Engineer: The target is a DUF732 domain-containing protein from Pseudonocardiaceae.

Target sequence: MSTTTRRLLSACVLASTLFPLVGAPAMADTVTGVYHGSGYSDWGFAIHYARAQAGQRAAADGFAYEDCVETETVIRMFEAHVTWECTRET

Starting nanobody, numbered sequentially: EVQLVESGGGLVQPGGSLRLSCAASDYTISTYDVGWYRQAPGKGREFVAAIPVAGLANYADSVKGRFTISRDNSKNTVYLQMNSLRAEDTAVYYCAARPPGQFRSAYWGQGTQVTVSS

Co-folded model of the target and the binder:
């Protein structure tokens, strides 16, 4: 007698745990920037000026020196060019 | 107009020392890159040393370890300390100044004579 109704445990509702693990919103935002600098000097300061220009441009966007990595460096006799990639958290 | 005045040249024996000065009377030299050149009789002008507004100085290989360029902003002056002088250091020494990051022109002094002779 009356034993047949128990098979509907179709945990279909279990599939409703649709939340991606929302426990990571605190890792939210980083800001990145790419900054170029150029310098010219017949006194050997071209690389110094190139780095100063890249740093000034990065600082204008709120990056500290420690946020940045020099990813490209080109040095010629009287000129230099650098690329900085910077990342910080908001 | 920028005017630079070199001083401190003279006659010295080999192994001796001199300190050259580069001063500006009408403006603050601390906002300029400053360099020293020299020219011996019958030769072209040769780079000696330079100091940026901020950062490390640069030296010609022939003077590294013997010459030191420095700033004294309180005196509005750049110095070239020359130690262990040799006969081949005999030349007229000139200072030059230019705004940092610019390449097109420099202001020059009239020079000071350095003679190293035994």
């Amino acid at each position: 007698m009356s034993t047949t109704t128990r098979r509907l445990l179709s945990a279909c509702v279990l599939a409703s745990t649709l939340f991606p693990l929302v426990g990571a919103p605190a890792m939210a935002d980083t800001v990145t920037g790419v900054y170029h600098g150029s310098g010219y000097s017949d006194w050997g300061f071209a690389i110094h000026y190139a780095r100063a220009q890249a740093g000034q441009r990065a600082a204008a966007d709120g990056f500290a020196y420690e946020d940045c990595v020099e990813t490209e460096t080109v040095i010629r006799m009287f000129e230099a060019h650098v690329t900085w990639e910077c990342t910080r958290e908001t | 107009e920028v005017q630079l005045v070199e001083s401190g040249g003279g006659l010295v024996q080999p192994g001796g020392s001199l300190r050259l000065s580069c001063a500006a009377s009408d403006y603050t030299i601390s906002t300029y890159d400053v360099g020293w050149y020299r020219q011996a009789p019958g030769k072209g002008r040769e780079f000696v040393a330079a100091i940026p507004v901020a950062g490390l100085a640069n030296y010609a290989d022939s003077v590294k370890g013997r010459f030191t360029i420095s700033r004294d902003n309180s005196k509005n002056t750049v110095y070239l300390q020359m130690n262990s002088l040799r006969a081949e250091d005999t030349a007229v020494y000139y200072c030059a100044a230019r705004p940092p990051g610019q390449f097109r022109s420099a202001y020059w002094g009239q020079g000071t004579q350095v003679t190293v002779s035994s």

Analyst: The structures and binding effects discussed here may be plausible, but all are predicted, not measured.

Engineer: What do the binder replacements N58D in CDR2 and G101Y in CDR3 do?

Analyst: The variant is expected to be a weaker binder. Neither it nor the starting nanobody has a reliable pose, so contacts cannot explain why.

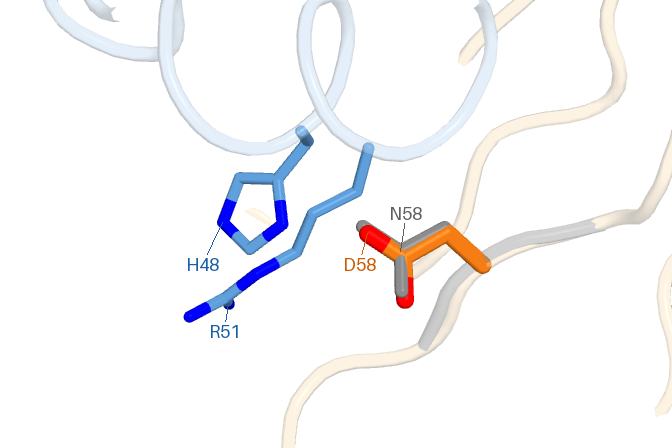
N58D near target H48 and R51, with old side chains gray, new ones orange and target residues blue. Only one of the repeated predictions is pictured each time, with dashes for its possible hydrogen bonds; a bond that most other predictions lack is treated as absent in the text.

Engineer: What about D33Q in CDR1 with A50F in CDR2?

Analyst: That pair is predicted to be harmful. Its placement on the target is also uncertain, and the starting nanobody remains the parent sequence.

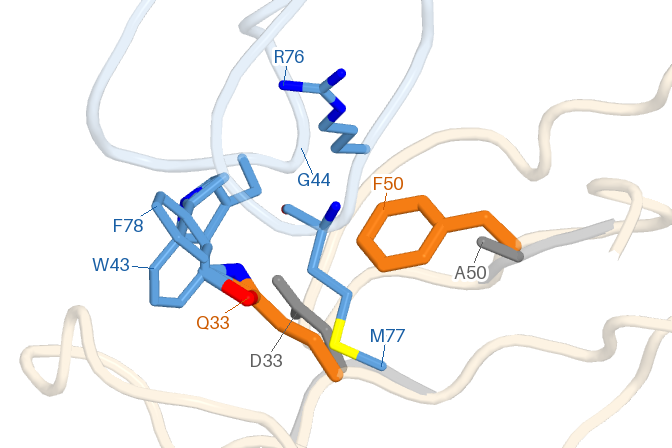
D33Q and A50F with target W43, G44 and F78.

Engineer: And A54F in CDR2 with G101N?

Analyst: The modelled interaction gets far stronger, and this becomes the parent sequence. A credible pose emerges: binder F54 rests against the target's helical H48, Y49 and A52, and its backbone hydrogen-bonds to H48. Binder N101 hydrogen-bonds to the strand backbone at target S38 and Y40, and touches G39 and Y49. An aromatic ring suits the helix surface and an amide suits exposed backbone, so both may contribute.

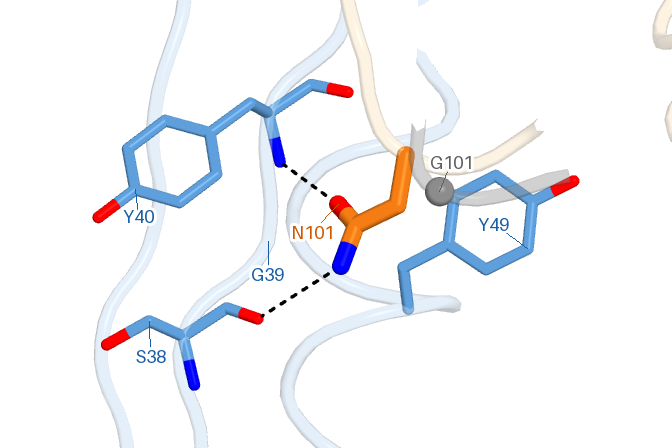
G101N with target S38, G39, Y40 and Y49.

Engineer: How does N58S fare with R98Y in CDR3?

Analyst: It is predicted to bind far more weakly, with no dependable pose. In the parent sequence, N58 hydrogen-bonds to the backbone of target W43 and G44, while R98 forms a salt bridge with target D42. Serine may be too short for the first job, and tyrosine lacks the charge for the second.

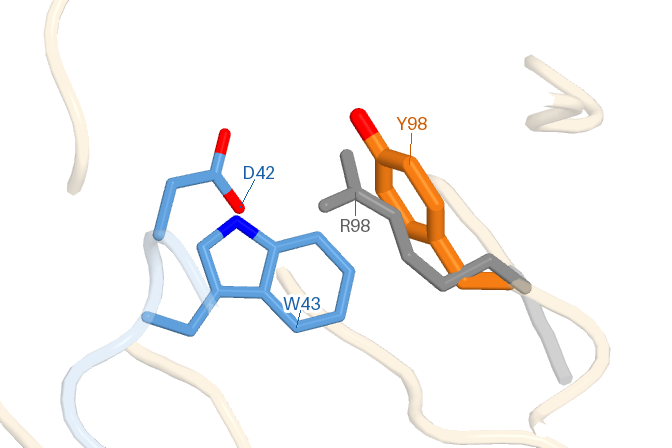
R98Y with target D42 and W43.

Engineer: Suppose we combine I51V in CDR2 with N101R.

Analyst: That is predicted to be strongly deleterious. Position 51 only grazes target F45 either way. R101 lies against target Y40 but loses asparagine's backbone hydrogen bonds, and the bond between the backbones of binder Q102 and target Y40 goes too. Arginine is probably too long here.

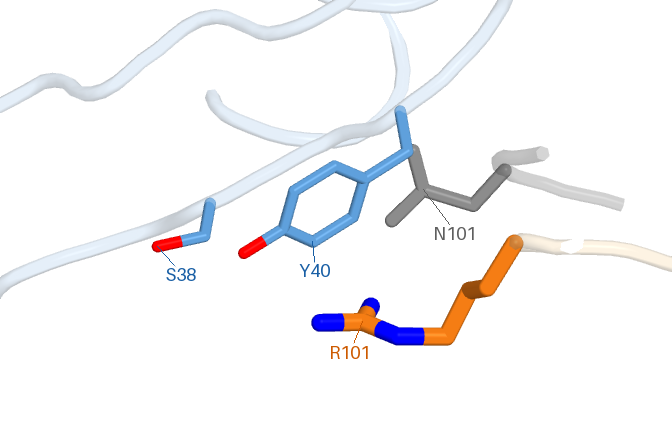
N101R with target S38 and Y40.

Engineer: What happens with G35Y, L56Y and F103L, one in each CDR?

Analyst: Expect a much weaker binder, without a convincing pose. G35 sits at the edge of target W43, where tyrosine may not fit, and L56 only brushes target F45. F103 covers target Y40, S41, D42 and F78, which leucine may do less well. Their effects cannot be separated.

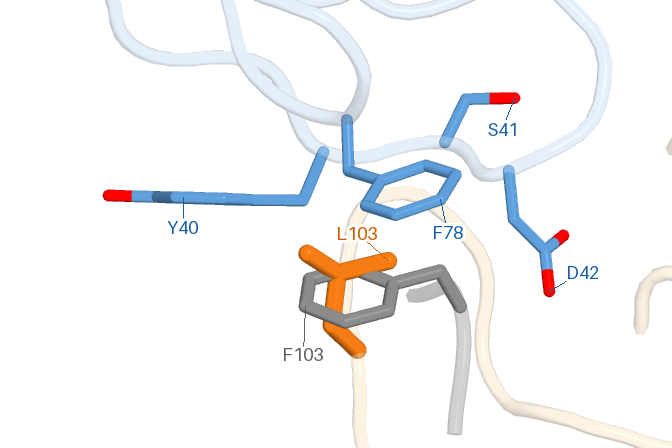
F103L with target Y40, S41, D42 and F78.

Engineer: And V53T and A57V in CDR2, plus R98Y?

Analyst: The modelled interaction gets much weaker, and the pose becomes uncertain. Binder V53 and A57 have little or no target contact. Both R98Y variants remove the charge facing target D42, making that a likely cause, though neither isolates it.

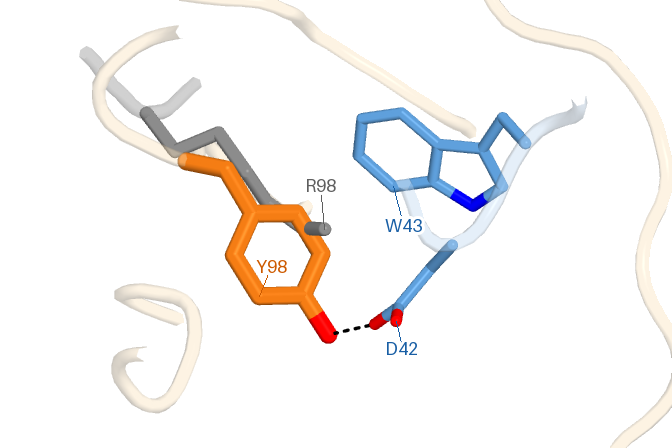
R98Y with target D42 and W43.

Engineer: What about P52M in CDR2 with A96I in CDR3?

Analyst: This variant is predicted to bind more tightly, and both replacements carry forward. Proline touches only target F45, whereas flexible methionine also reaches H48 and Y49. Isoleucine offers target W43 more hydrophobic surface than alanine. Binder L56 gains contact with H48, although F54 loses its contacts with H48 and Y49.

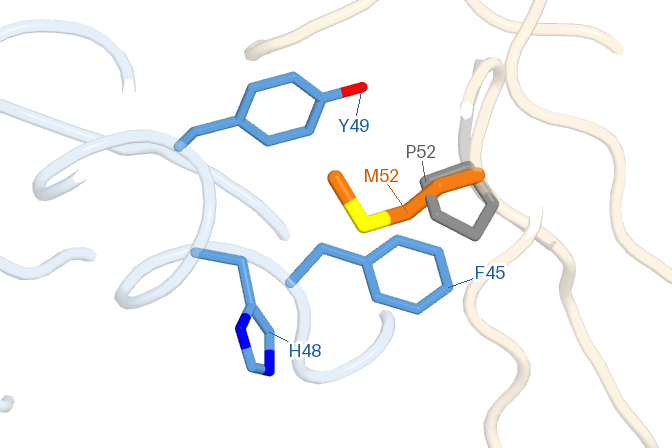
P52M with target F45, H48 and Y49.

Engineer: How does D33E with I96A compare?

Analyst: It is predicted to be deleterious. E33 keeps aspartate's packing against target W43 and Y49 and its hydrogen bond to Y49, and A96 still touches W43. However, CDR3 loses backbone bonds to target S38 and Y40 and contact with F78, suggesting that the loop shifts.

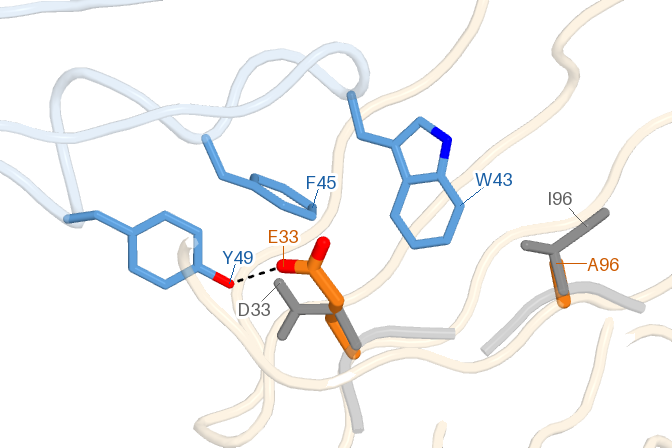
D33E and I96A with target W43, F45 and Y49.

Engineer: And R98K with F103I?

Analyst: Together they are predicted to be neutral, and the parent sequence stays. Lysine preserves the salt bridge to target D42 and the packing against W43. I103 keeps target S41 and D42 but gives up Y40 and F78, so full coverage there may be dispensable.

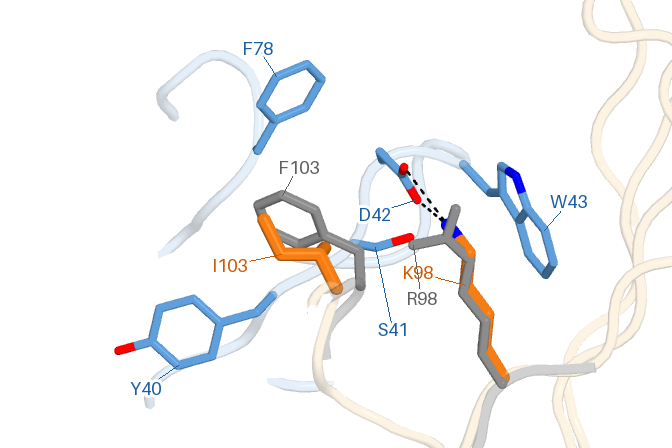
F103I and R98K with target Y40, S41, D42, W43 and F78.

Engineer: What do L56I and N101G do?

Analyst: The modelled interaction gets weaker. Position 56 still contacts target H48. Glycine's backbone hydrogen-bonds to target Y49, but the bonds from binder N101 and Q102 to the target strand disappear, as does packing by D33 and P100 against Y49. The missing amide is the likelier cause.

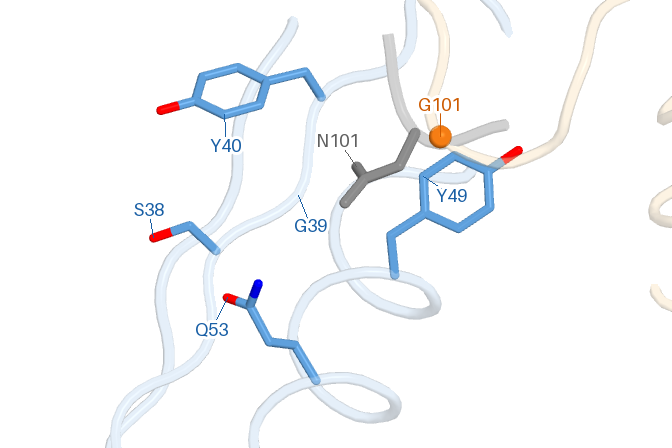
N101G with target S38, Y40 and Y49.

Engineer: How about L56F with I96A?

Analyst: The variant is expected to be a weaker binder. F56 meets target H48 as leucine does, and A96 still meets W43, but binder N58 loses contact with target F45. The smaller side chain at 96 may support W43 less well.

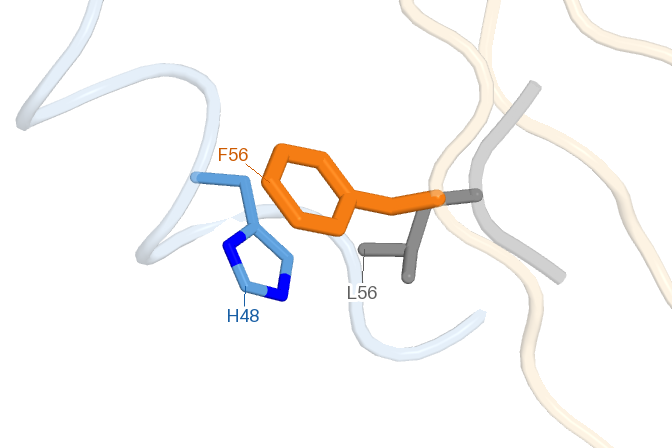
L56F with target H48.

Engineer: And I96A, N101G and S105K, all in CDR3?

Analyst: These are predicted to be very harmful. A96 retains target W43, and position 105 makes no lasting contact either way. G101 only skims target Y40 and Y49, the backbone bonds to the strand vanish, and binder F103 leaves target D42. Again, asparagine appears to secure this loop.

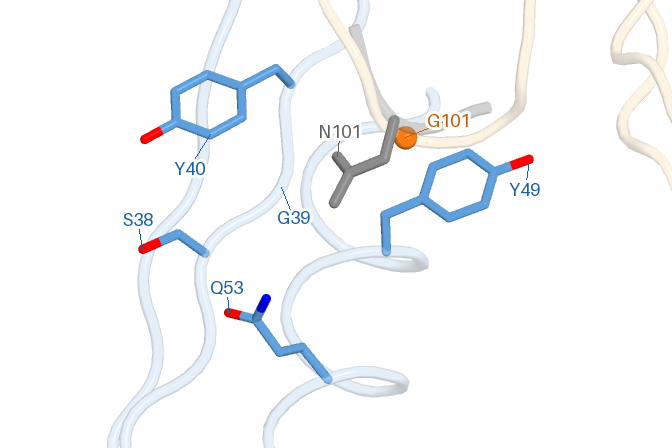
N101G with target S38, Y40 and Y49.

Engineer: What happens with L56F, A57T and R98K?

Analyst: The combination is predicted to be beneficial and becomes the parent sequence. F56 now spans target F45 and H48, and binder F54 gains contact with target A52. T57 only grazes F45, like alanine, and K98 keeps the salt bridge to target D42. The wider aromatic packing may help, and I96 is present here, unlike in the earlier L56F variant, but no replacement is isolated.

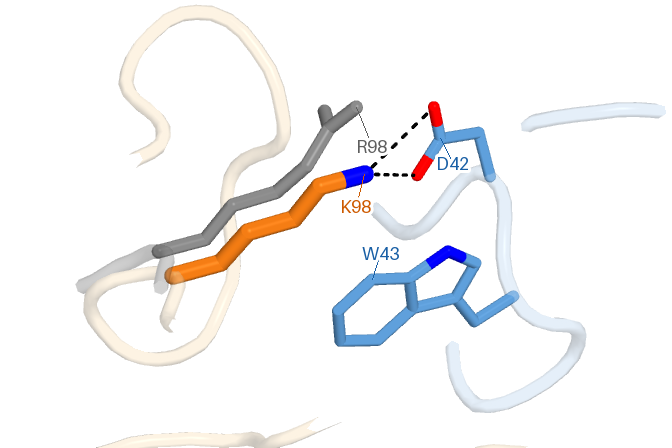
R98K with target D42 and W43.

Engineer: What about M52L with N101G?

Analyst: The variant is predicted to bind far more weakly, and it has no reliable pose. Branched leucine may not match methionine's reach across target F45, H48 and Y49, while glycine removes the amide that bonds to the target strand.

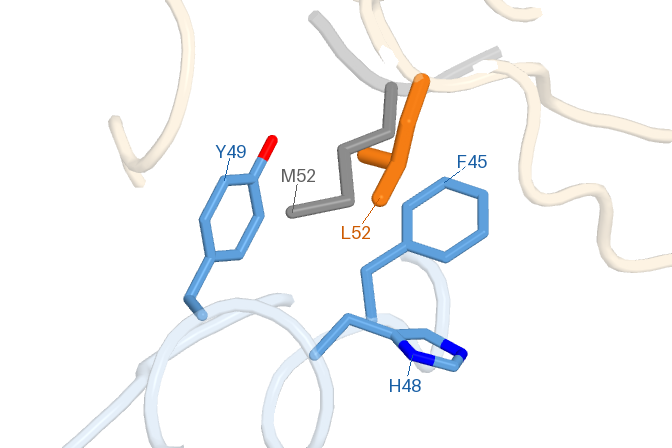
M52L with target F45, H48 and Y49.

Engineer: And D33N, A50S and I96V?

Analyst: The modelled interaction gets far weaker, leaving the pose uncertain. All three original residues touch target W43, and A50 also touches F45. Removing the charge at 33, adding a hydroxyl at 50 and shortening 96 may together spoil the fit around the tryptophan.

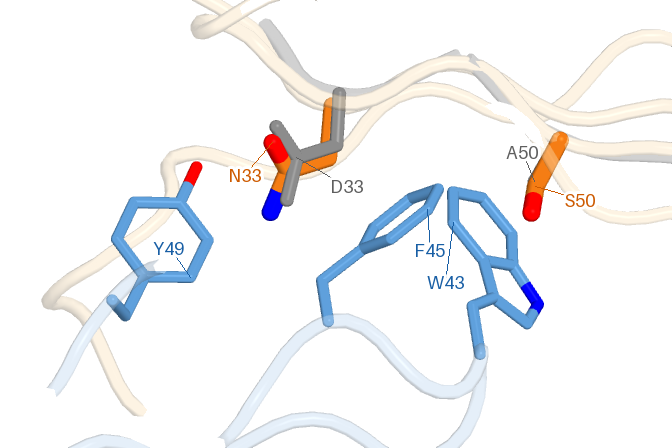
D33N and A50S with target W43, F45 and Y49.

Engineer: How do M52A, F56L and I96A fare?

Analyst: They are predicted to be harmful. Alanine at binder position 52 keeps target F45 but no longer reaches H48 or Y49. L56 and A96 keep their partners, while binder F54, Q102 and F103 lose contacts with target A52, Y40 and S41, respectively. Smaller side chains probably leave a looser fit.

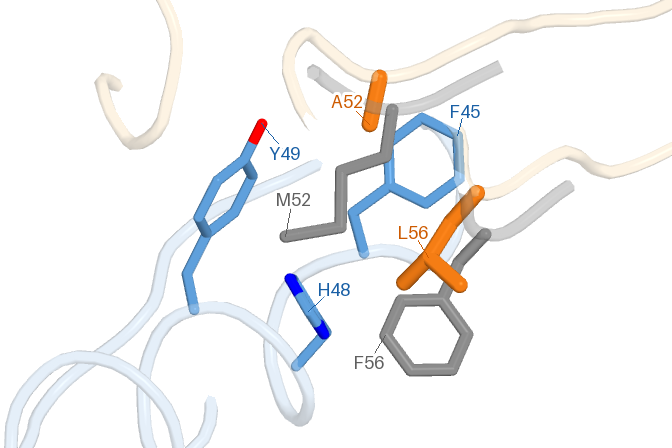
M52A and F56L with target F45, H48 and Y49.

Engineer: What about D33I and G35V in CDR1, with P100M in CDR3?

Analyst: This is expected to be a far weaker binder, with no trustworthy pose. Isoleucine cannot make aspartate's hydrogen bond to target Y49, and valine may crowd target W43. Replacing the proline that rests against Y49 could also loosen CDR3.

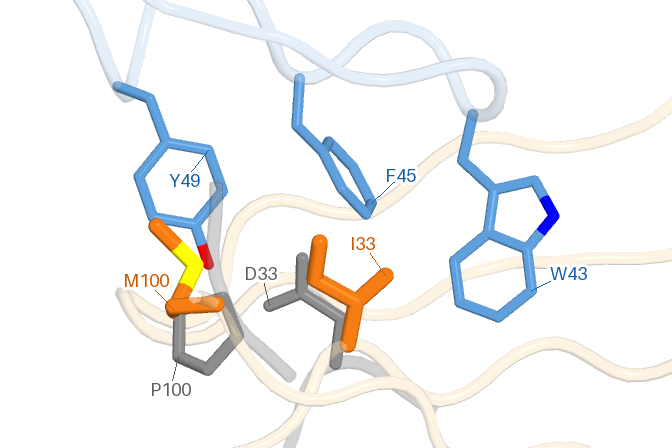
D33I and P100M with target W43, F45 and Y49.

Engineer: And V53S with F103M?

Analyst: Binding is predicted to be weaker. Position 53 only brushes target Y49 either way. M103 keeps target S41, D42 and F78 but loses Y40. Binder D33 gains target F45, while F54 loses target A52. The F103I variant also loses Y40 at no predicted net cost, so the contacts leave this result unclear.

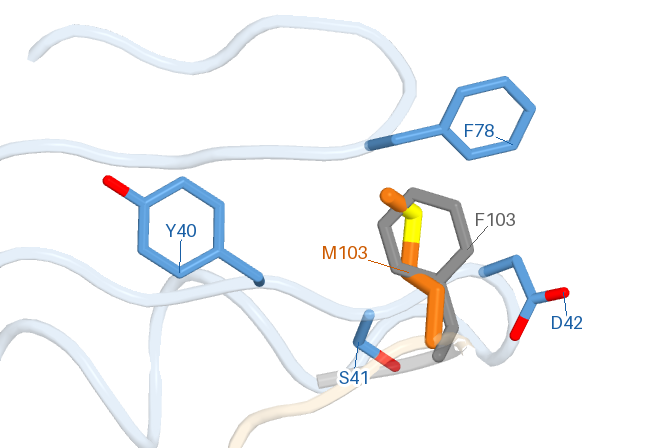
F103M with target Y40, S41, D42 and F78.

Engineer: Which design is best overall?

Analyst: The one carrying P52M, A54F, L56F, A57T, A96I, R98K and G101N, which is predicted to bind far more tightly than the starting nanobody and has a well-defined modelled interface.

Its sequence: EVQLVESGGGLVQPGGSLRLSCAASDYTISTYDVGWYRQAPGKGREFVAAIMVFGFTNYADSVKGRFTISRDNSKNTVYLQMNSLRAEDTAVYYCIAKPPNQFRSAYWGQGTQVTVSS

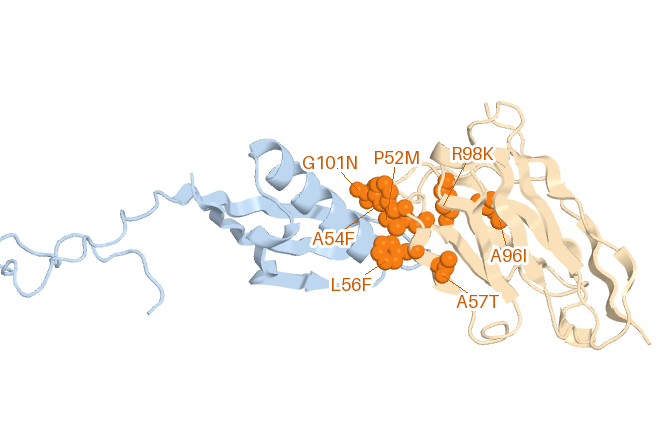
The whole final complex, with the target pale blue, the binder pale orange and side chains that differ from the start as orange spheres.

Engineer: What does this target want from a binder?

Analyst: The predictions favor a close, largely hydrophobic fit around target W43, supplied by binder A50, I96 and framework F47, with a hydrogen bond from framework Y37 and another from N58 to the tryptophan's backbone. On the target helix, they favor large nonpolar side chains: binder M52, F54 and F56 together cover target F45, H48, Y49 and A52. Binder D33 hydrogen-bonds to Y49, and P100 rests against it.

In CDR3, they favor lysine or arginine at 98 opposite target D42, and asparagine at 101, which joins the Q102 backbone in bonding to the target strand. Position 103 suits a bulky hydrophobic residue, with phenylalanine covering the most.

The predictions argue against removing the charge at 98, replacing N101 or D33, shrinking 52 or 96, and adding bulk at 35. Because these replacements always come in combinations, each individual preference remains an inference.